Scientist: The target is a carrier domain-containing protein from Euzebyales, possibly just one domain of it, and the binder is a 78-residue minibinder.

Target: MTDPSRPSRPDPRIATALRDLFGIPESDLRADAELDADLHLDSLSVVELQVALEESTGVRINPEDPSAIRTLGDLQSVLEAAIATGQPAFPSLKLSEDR

Starting design: SSLAEQVIEAVKKLSRRDRRRFLREAIAFVERAIRRKGRVSRKAIRLIEELKRLAGEGAGEGSMYEARYHFVRFMRAQ

Structure prediction before any mutation:
Amino acid sequence: MTDPSRPSRPDPRIATALRDLFGIPESDLRADAELDADLHLDSLSVVELQVALEESTGVRINPEDPSAIRTLGDLQSVLEAAIATGQPAFPSLKLSEDR
Amino acid sequence: SSLAEQVIEAVKKLSRRDRRRFLREAIAFVERAIRRKGRVSRKAIRLIEELKRLAGEGAGEGSMYEARYHFVRFMRAQ
């Protein structure tokens, strides 16, 4: 039996955004799924997904080459890199109440 | 500047061909938004009308990505 604790699953924020915006079920969300060919997202839909992720994380997602984001795995990598950088999205946005 | 102004400025940087392509994308986006919510704001309709006007003028070599980003932010703020 292989290691079941390491399933290939999308980031929960990506899965939530795809379900909420486009009705795409988690069962369709494989790392190699192409955003255009497999998930049928046009260019503005991909940008909508990006902006939704910025809103949910509070972090600016600034791809150097947006056309290179072809698959969910690519998007996952871009999201992970953006979180590691930690540059705030929307400068006037408050991400949480003062703590 | 407002999000609508940011969209307009980004579209003004595009070639005529890219302005037309963006306009088609924006119209399709608005149609999907209507299917989700049943309607779209008057401001969004006015922005589409301005984009139609700009599509006849064409001048620049800017990136469609900037126009798409500002437009999505504009639409989500409605």

How does the binder sit?

Colleague: Every structure and outcome here is computed, and none is measured in an assay. Binder helices 2 and 4 lie against the target helix carrying L44, V47, E48 and V51. The binder's E25, F29, R68 and F71 surround target L44, while its Y65, Y69, V72 and R73 cover V47 and V51. Binder arginines 32, 36 and 76 form salt bridges with target acids.

Scientist: What does Q6E+R21E+G60S do to the binder?

Colleague: Predicted affinity is lower. These positions, in helix 1, helix 2 and a loop, have no stable hold on the target to lose, so contacts don't explain it. The variant's placement is uncertain, and the starting design remains the running best.

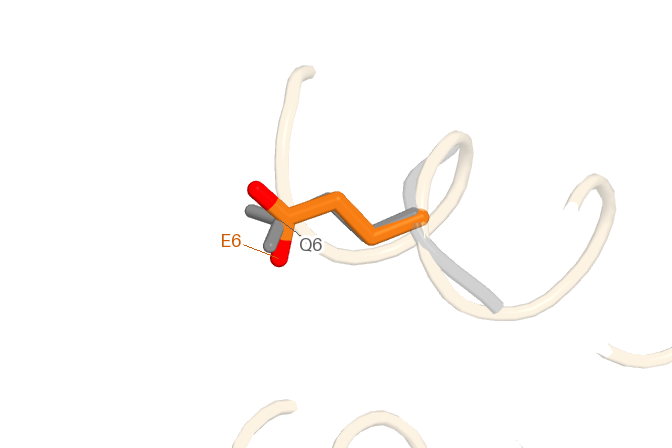
Q6E, with no target residue near enough to draw; close-ups show old side chains in gray, new ones in orange and target residues in blue. Here and below, any dashes link polar atoms that lie close in one sampled model; the text goes by what most predictions agree on, which may be fewer bonds.

Scientist: And F29M+V72Q?

Colleague: That is expected to hurt badly, and it is dropped. Binder F29 rests on target L44 and E48, and V72 on V47, E48 and V51. The variant has no reliable pose. Trading a rigid ring for a flexible chain, or a nonpolar group for an amide, could each loosen this packing.

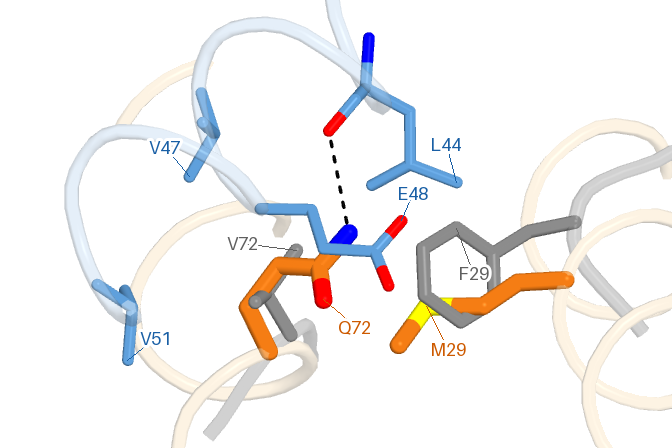
F29M+V72Q beside target L44, V47, E48 and V51.

Scientist: What about V72K alone?

Colleague: Predicted affinity is much lower, with no clear docking position. Lysine might seem a partner for target E48, but it probably puts a long, charged chain where target V47 and V51 need compact, nonpolar cover. Valine stays.

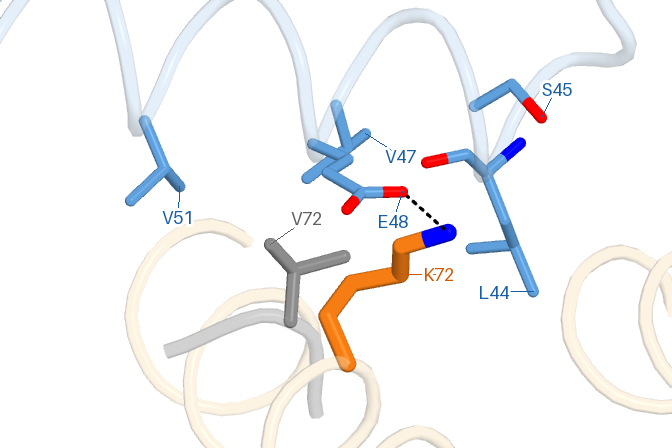
V72K with target L44, S45, V47, E48 and V51.

Scientist: How does A26F+R68A+Y69F fare?

Colleague: It is expected to hurt a great deal and is set aside. Binder A26 only grazes target L44, so a ring may crowd it. Alanine lacks R68's reach across target S43, L44 and V47, and phenylalanine lacks the hydroxyl with which Y69 can hydrogen-bond to target E54 and R60. With the pose unresolved, any of these could be responsible.

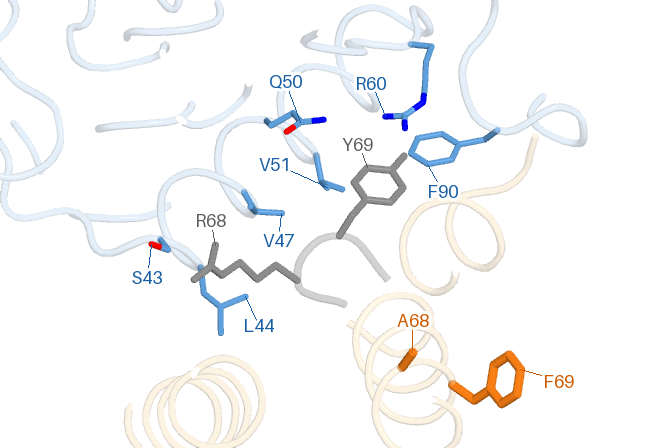
R68A+Y69F overlaid on the earlier pose, near target S43, L44, V47, Q50, V51, R60 and F90.

Scientist: Next is Y65E+V72T.

Colleague: Predicted affinity is far lower, so neither edit is kept. Binder Y65 lies against target V47 and P66 and hydrogen-bonds to Q50. Glutamate removes that ring, while threonine keeps valine's shape at 72 but swaps a methyl for a hydroxyl. The variant cannot be placed reliably, perhaps because both edits make the cover over target V47 more polar.

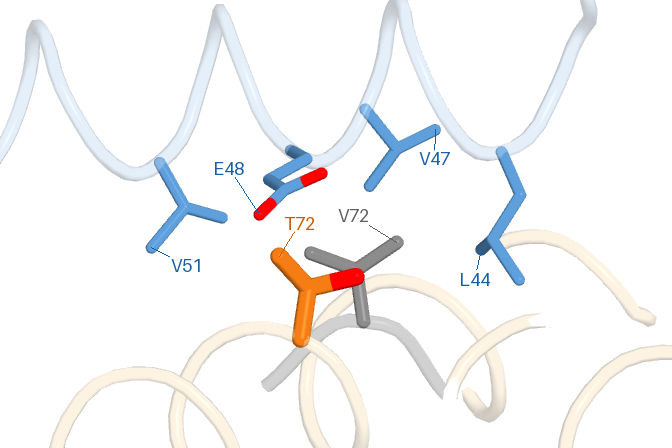
V72T among target L44, V47, E48 and V51.

Scientist: What happens with R36T?

Colleague: Predicted affinity is about unchanged. Binder R36, on helix 2, hydrogen-bonds to the backbone of target L21 and pairs with E48, whereas threonine makes no lasting contact. Those bonds seem dispensable, perhaps because water competes for them. The running best keeps arginine.

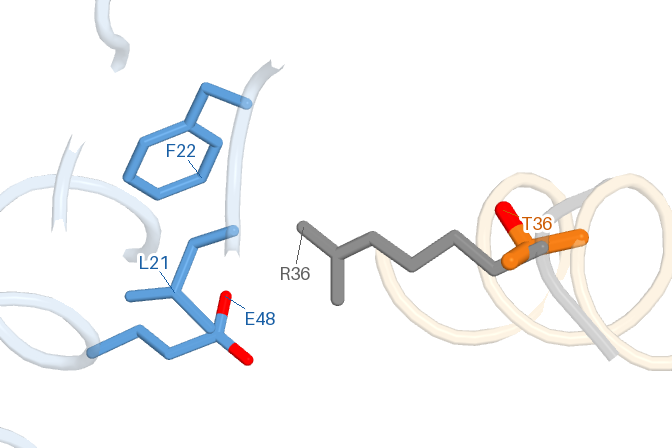
R36T with target L21, F22 and E48.

Scientist: And E25P?

Colleague: It is expected to hurt. Binder E25 leans on target L44, and with proline the pose becomes doubtful. Proline lacks the backbone NH that a helix uses for hydrogen bonding, so it may distort helix 2 as well as lose that contact. Glutamate stays.

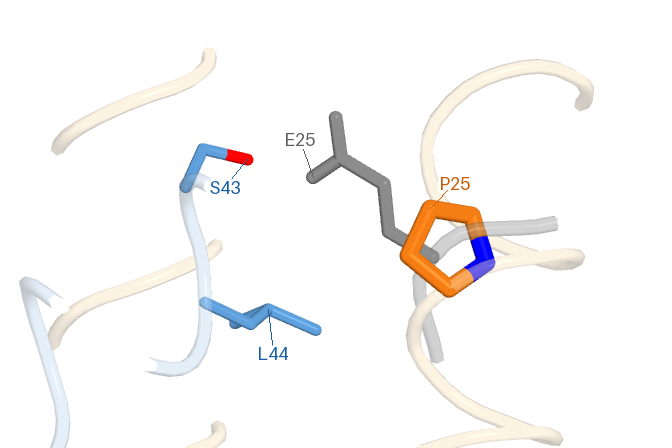
E25P next to target S43 and L44.

Scientist: What does Y69F+V72L give?

Colleague: A much lower predicted affinity, and the pair is discarded. Phenylalanine could still cover target V47 and V51, but cannot make tyrosine's hydrogen bonds to E54 and R60. Leucine is nonpolar like valine but branches farther from the backbone and may fit poorly. No dependable pose emerges, and the two effects can't be separated.

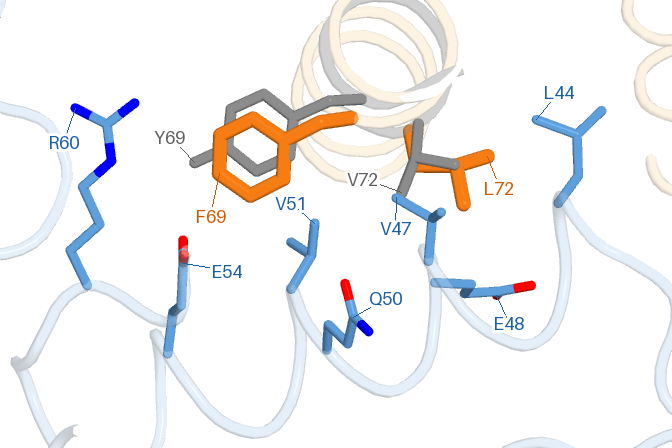
Y69F+V72L facing target L44, V47, E48, Q50, V51, E54 and R60.

Scientist: How about K52L+V72I?

Colleague: Predicted affinity is higher, and this becomes the running best. Binder I72 keeps valine's contacts with target V47, E48 and V51 and also reaches L44, although binder R36 loses its salt bridge to E48. Isoleucine retains valine's branching near the backbone and adds a carbon, which plausibly fills the space better. Binder position 52, on helix 3, has no regular target contact either way, but may share the credit.

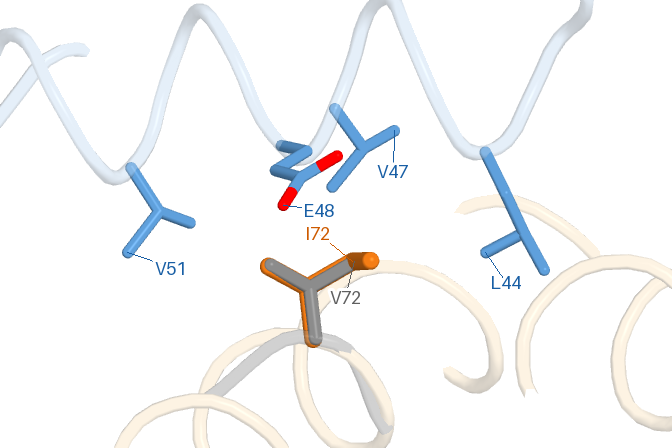
V72I against target L44, V47, E48 and V51.

Scientist: From there, E25D+F29V+I72E?

Colleague: Expect it to hurt severely. The shorter side chains at 25 and 29 may fall short of target L44, and glutamate at 72 would put a negative charge against a nonpolar patch and the acidic target E48. The variant finds no convincing pose and is not carried forward.

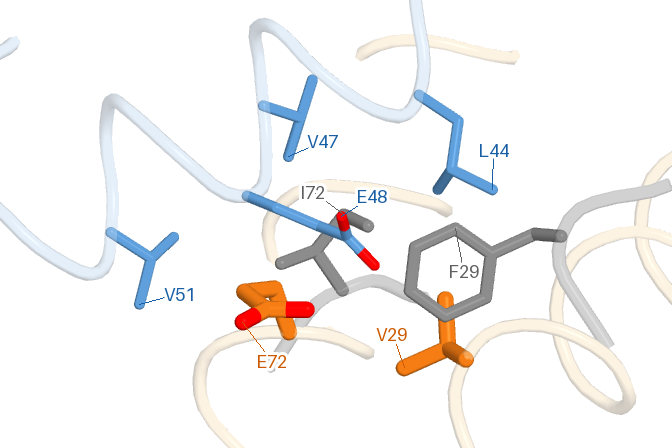
F29V+I72E with target L44, V47, E48 and V51.

Scientist: And F71R+R73K on helix 4?

Colleague: Predicted affinity is far lower, so the running best stands. Binder F71 contacts target L44, and R73 lies against V51 and F90. The new arrangement is uncertain, but replacing a ring with a charge beside that leucine could be costly, as could shortening residue 73.

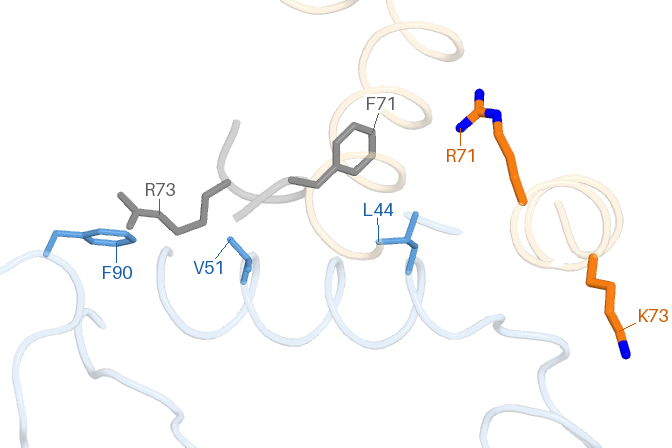
F71R+R73K overlaid on the earlier pose, with target L44, V51 and F90.

Scientist: What comes of E25V+R32L+R68H+F71H?

Colleague: The set is expected to hurt greatly and is left behind. Binder E25, R68 and F71 all touch target L44, so much of its surroundings changes at once, and leucine cannot keep R32's salt bridge to target D42. There is no trustworthy pose to show which matters most.

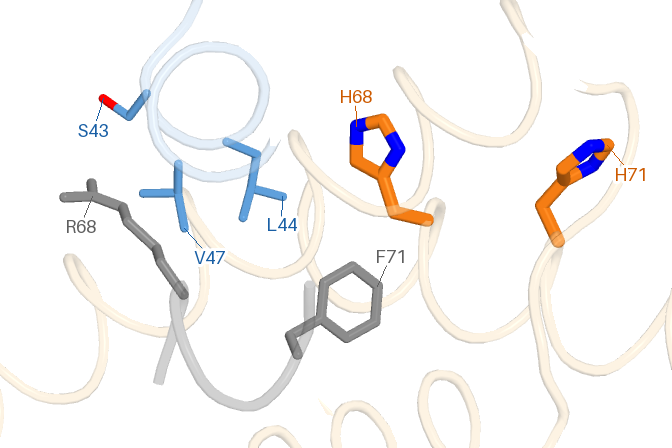
R68H+F71H overlaid on the earlier pose, beside target S43, L44 and V47.

Scientist: What about A33D?

Colleague: It is expected to help, and it joins the running best. Neither residue at this helix 2 position holds a target contact, but binder R36 regains its salt bridge to target E48 and binder R76 now lies against E55. Aspartate may help orient nearby arginines, though that is only an inference.

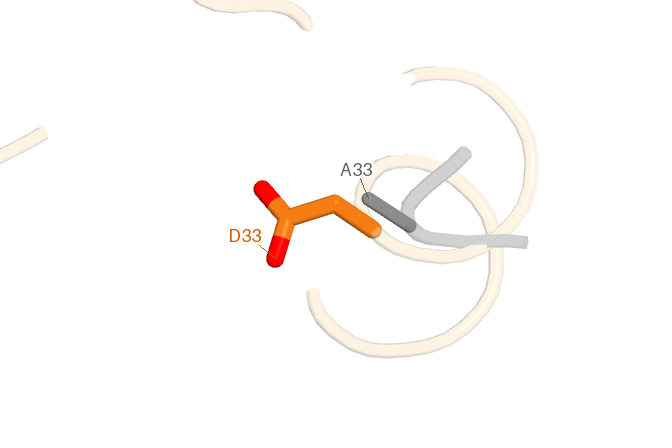
A33D, with no target residue within drawing range.

Scientist: Then L3E+R21E+A59S?

Colleague: Predicted affinity is higher, and all three are carried forward. These helix 1, helix 2 and loop positions make no consistent target contact before or after, so the interface offers no explanation. R21E also belongs to the losing first step, a reminder that a group's outcome says little about any one member.

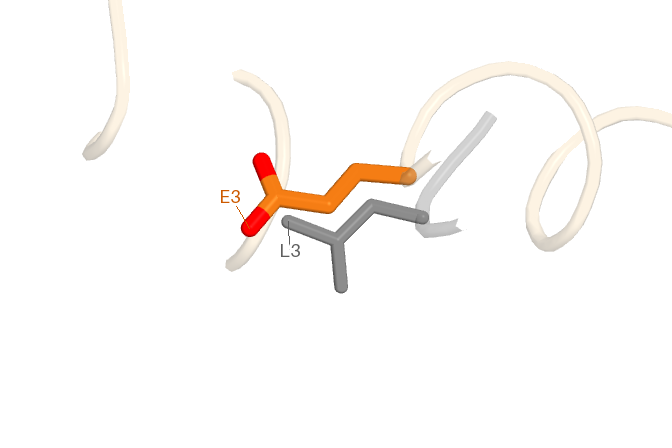
L3E, with no target residue close enough to appear.

Scientist: How does F29L do?

Colleague: It is expected to hurt substantially. Leucine still touches target L44 but loses the ring's contact with E48. Along helix 2, binder E25 also loses target L44, R32 its hydrogen bond to S45, and R36 its salt bridge to E48. The broad ring appears to seat this whole stretch, so phenylalanine stays.

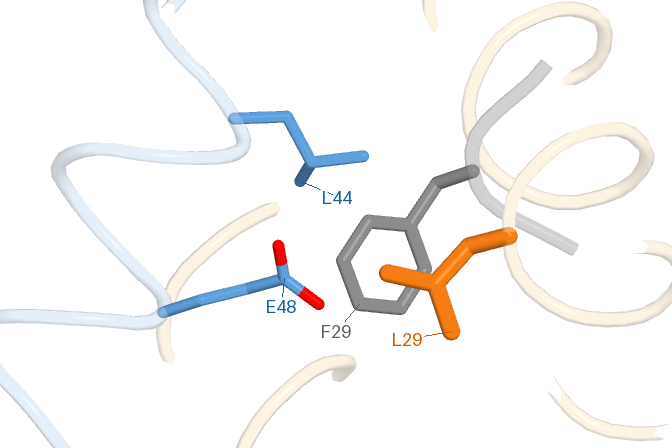
F29L beside target L44 and E48.

Scientist: And R73K by itself?

Colleague: Predicted affinity is lower. In the running best, binder R73 rests on target F90. Lysine touches V51 instead, and binder R76 stops packing against target E55. The charge is the same, so arginine's length and flat tip probably matter, and it is retained.

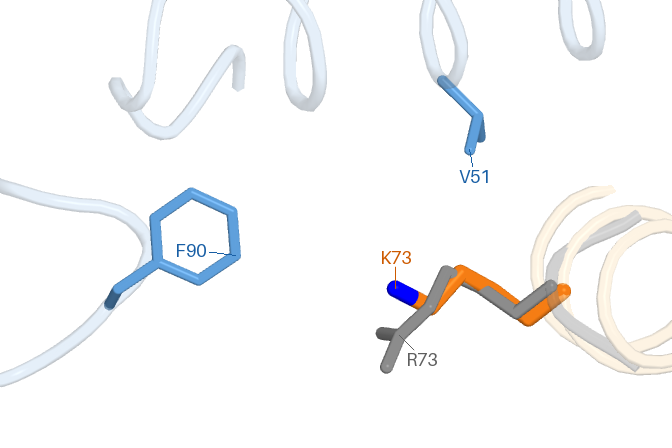
R73K with target V51 and F90.

Scientist: What does A26R+R32M do?

Colleague: It leaves predicted affinity much lower and is not kept. Binder R32 by now hydrogen-bonds to target S45 and pairs with E48, which methionine cannot reproduce. Arginine at 26 may also be too bulky where alanine just brushes target L44. The pose is unsettled, so both explanations remain open.

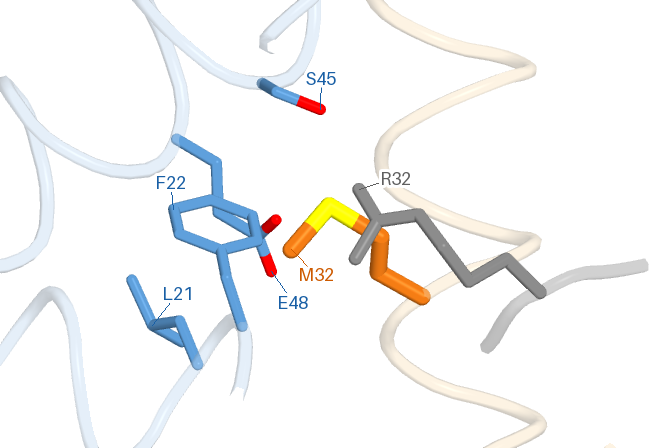
R32M overlaid on the earlier pose, near target L21, F22, S45 and E48.

Scientist: And E3M+R16K+L23F+K43R?

Colleague: Together they are expected to help, giving a new running best. None of these positions on helices 1 to 3 engages the target steadily, before or after. Binder D33 now sits near target E48, a like-charge pairing that would normally be unfavorable, so contacts don't account for the gain.

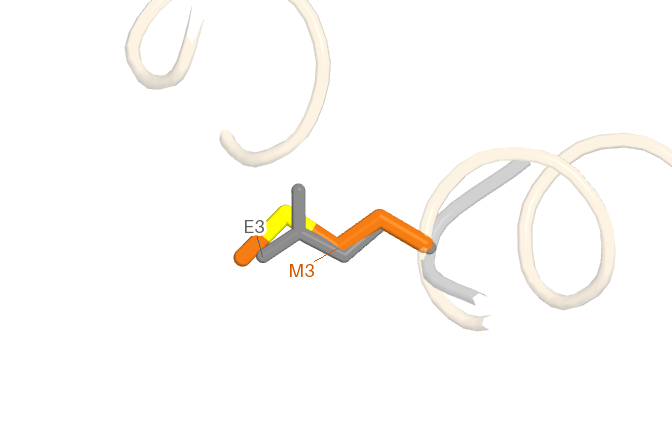
E3M, with no target residue near enough to show.

Scientist: Which design is best overall?

Colleague: That one, with a confidently modelled interface and a far higher predicted affinity than the start. It carries L3M+R16K+R21E+L23F+A33D+K43R+K52L+A59S+V72I.

Final design: SSMAEQVIEAVKKLSKRDRREFFREAIAFVERDIRRKGRVSRRAIRLIEELLRLAGEGSGEGSMYEARYHFIRFMRAQ

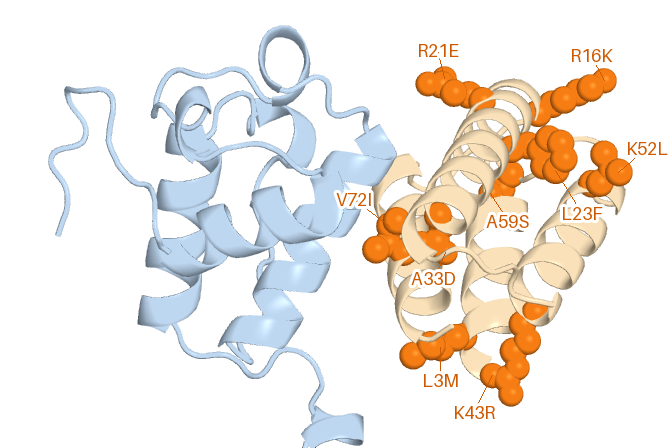
The final complex, with the target in pale blue, the binder in pale orange and side chains that differ from the start as orange spheres.

Scientist: So what does this target want from a binder?

Colleague: The predictions favor close, largely nonpolar packing over target L44, V47 and V51, and along the side of E48. On the binder, that means an aromatic ring at 29, a compact branched side chain at 72, with isoleucine in the best design, and arginine at 73 reaching target F90.

The best design also keeps E25, R68 and F71 around target L44, tyrosines at 65 and 69 hydrogen-bonding to target Q50, E54 and R60, and R76 paired with target E55, though their individual contributions are not established. Binder R36's bonds look optional, and edits outside the direct contacts can still matter.

The predictions argue against lysine at 72, leucine at 29, lysine at 73 and proline at 25. On the weaker evidence of combined edits, they also disfavor other polar groups at 72, bulk at 26 and losing the hydroxyl of Y69.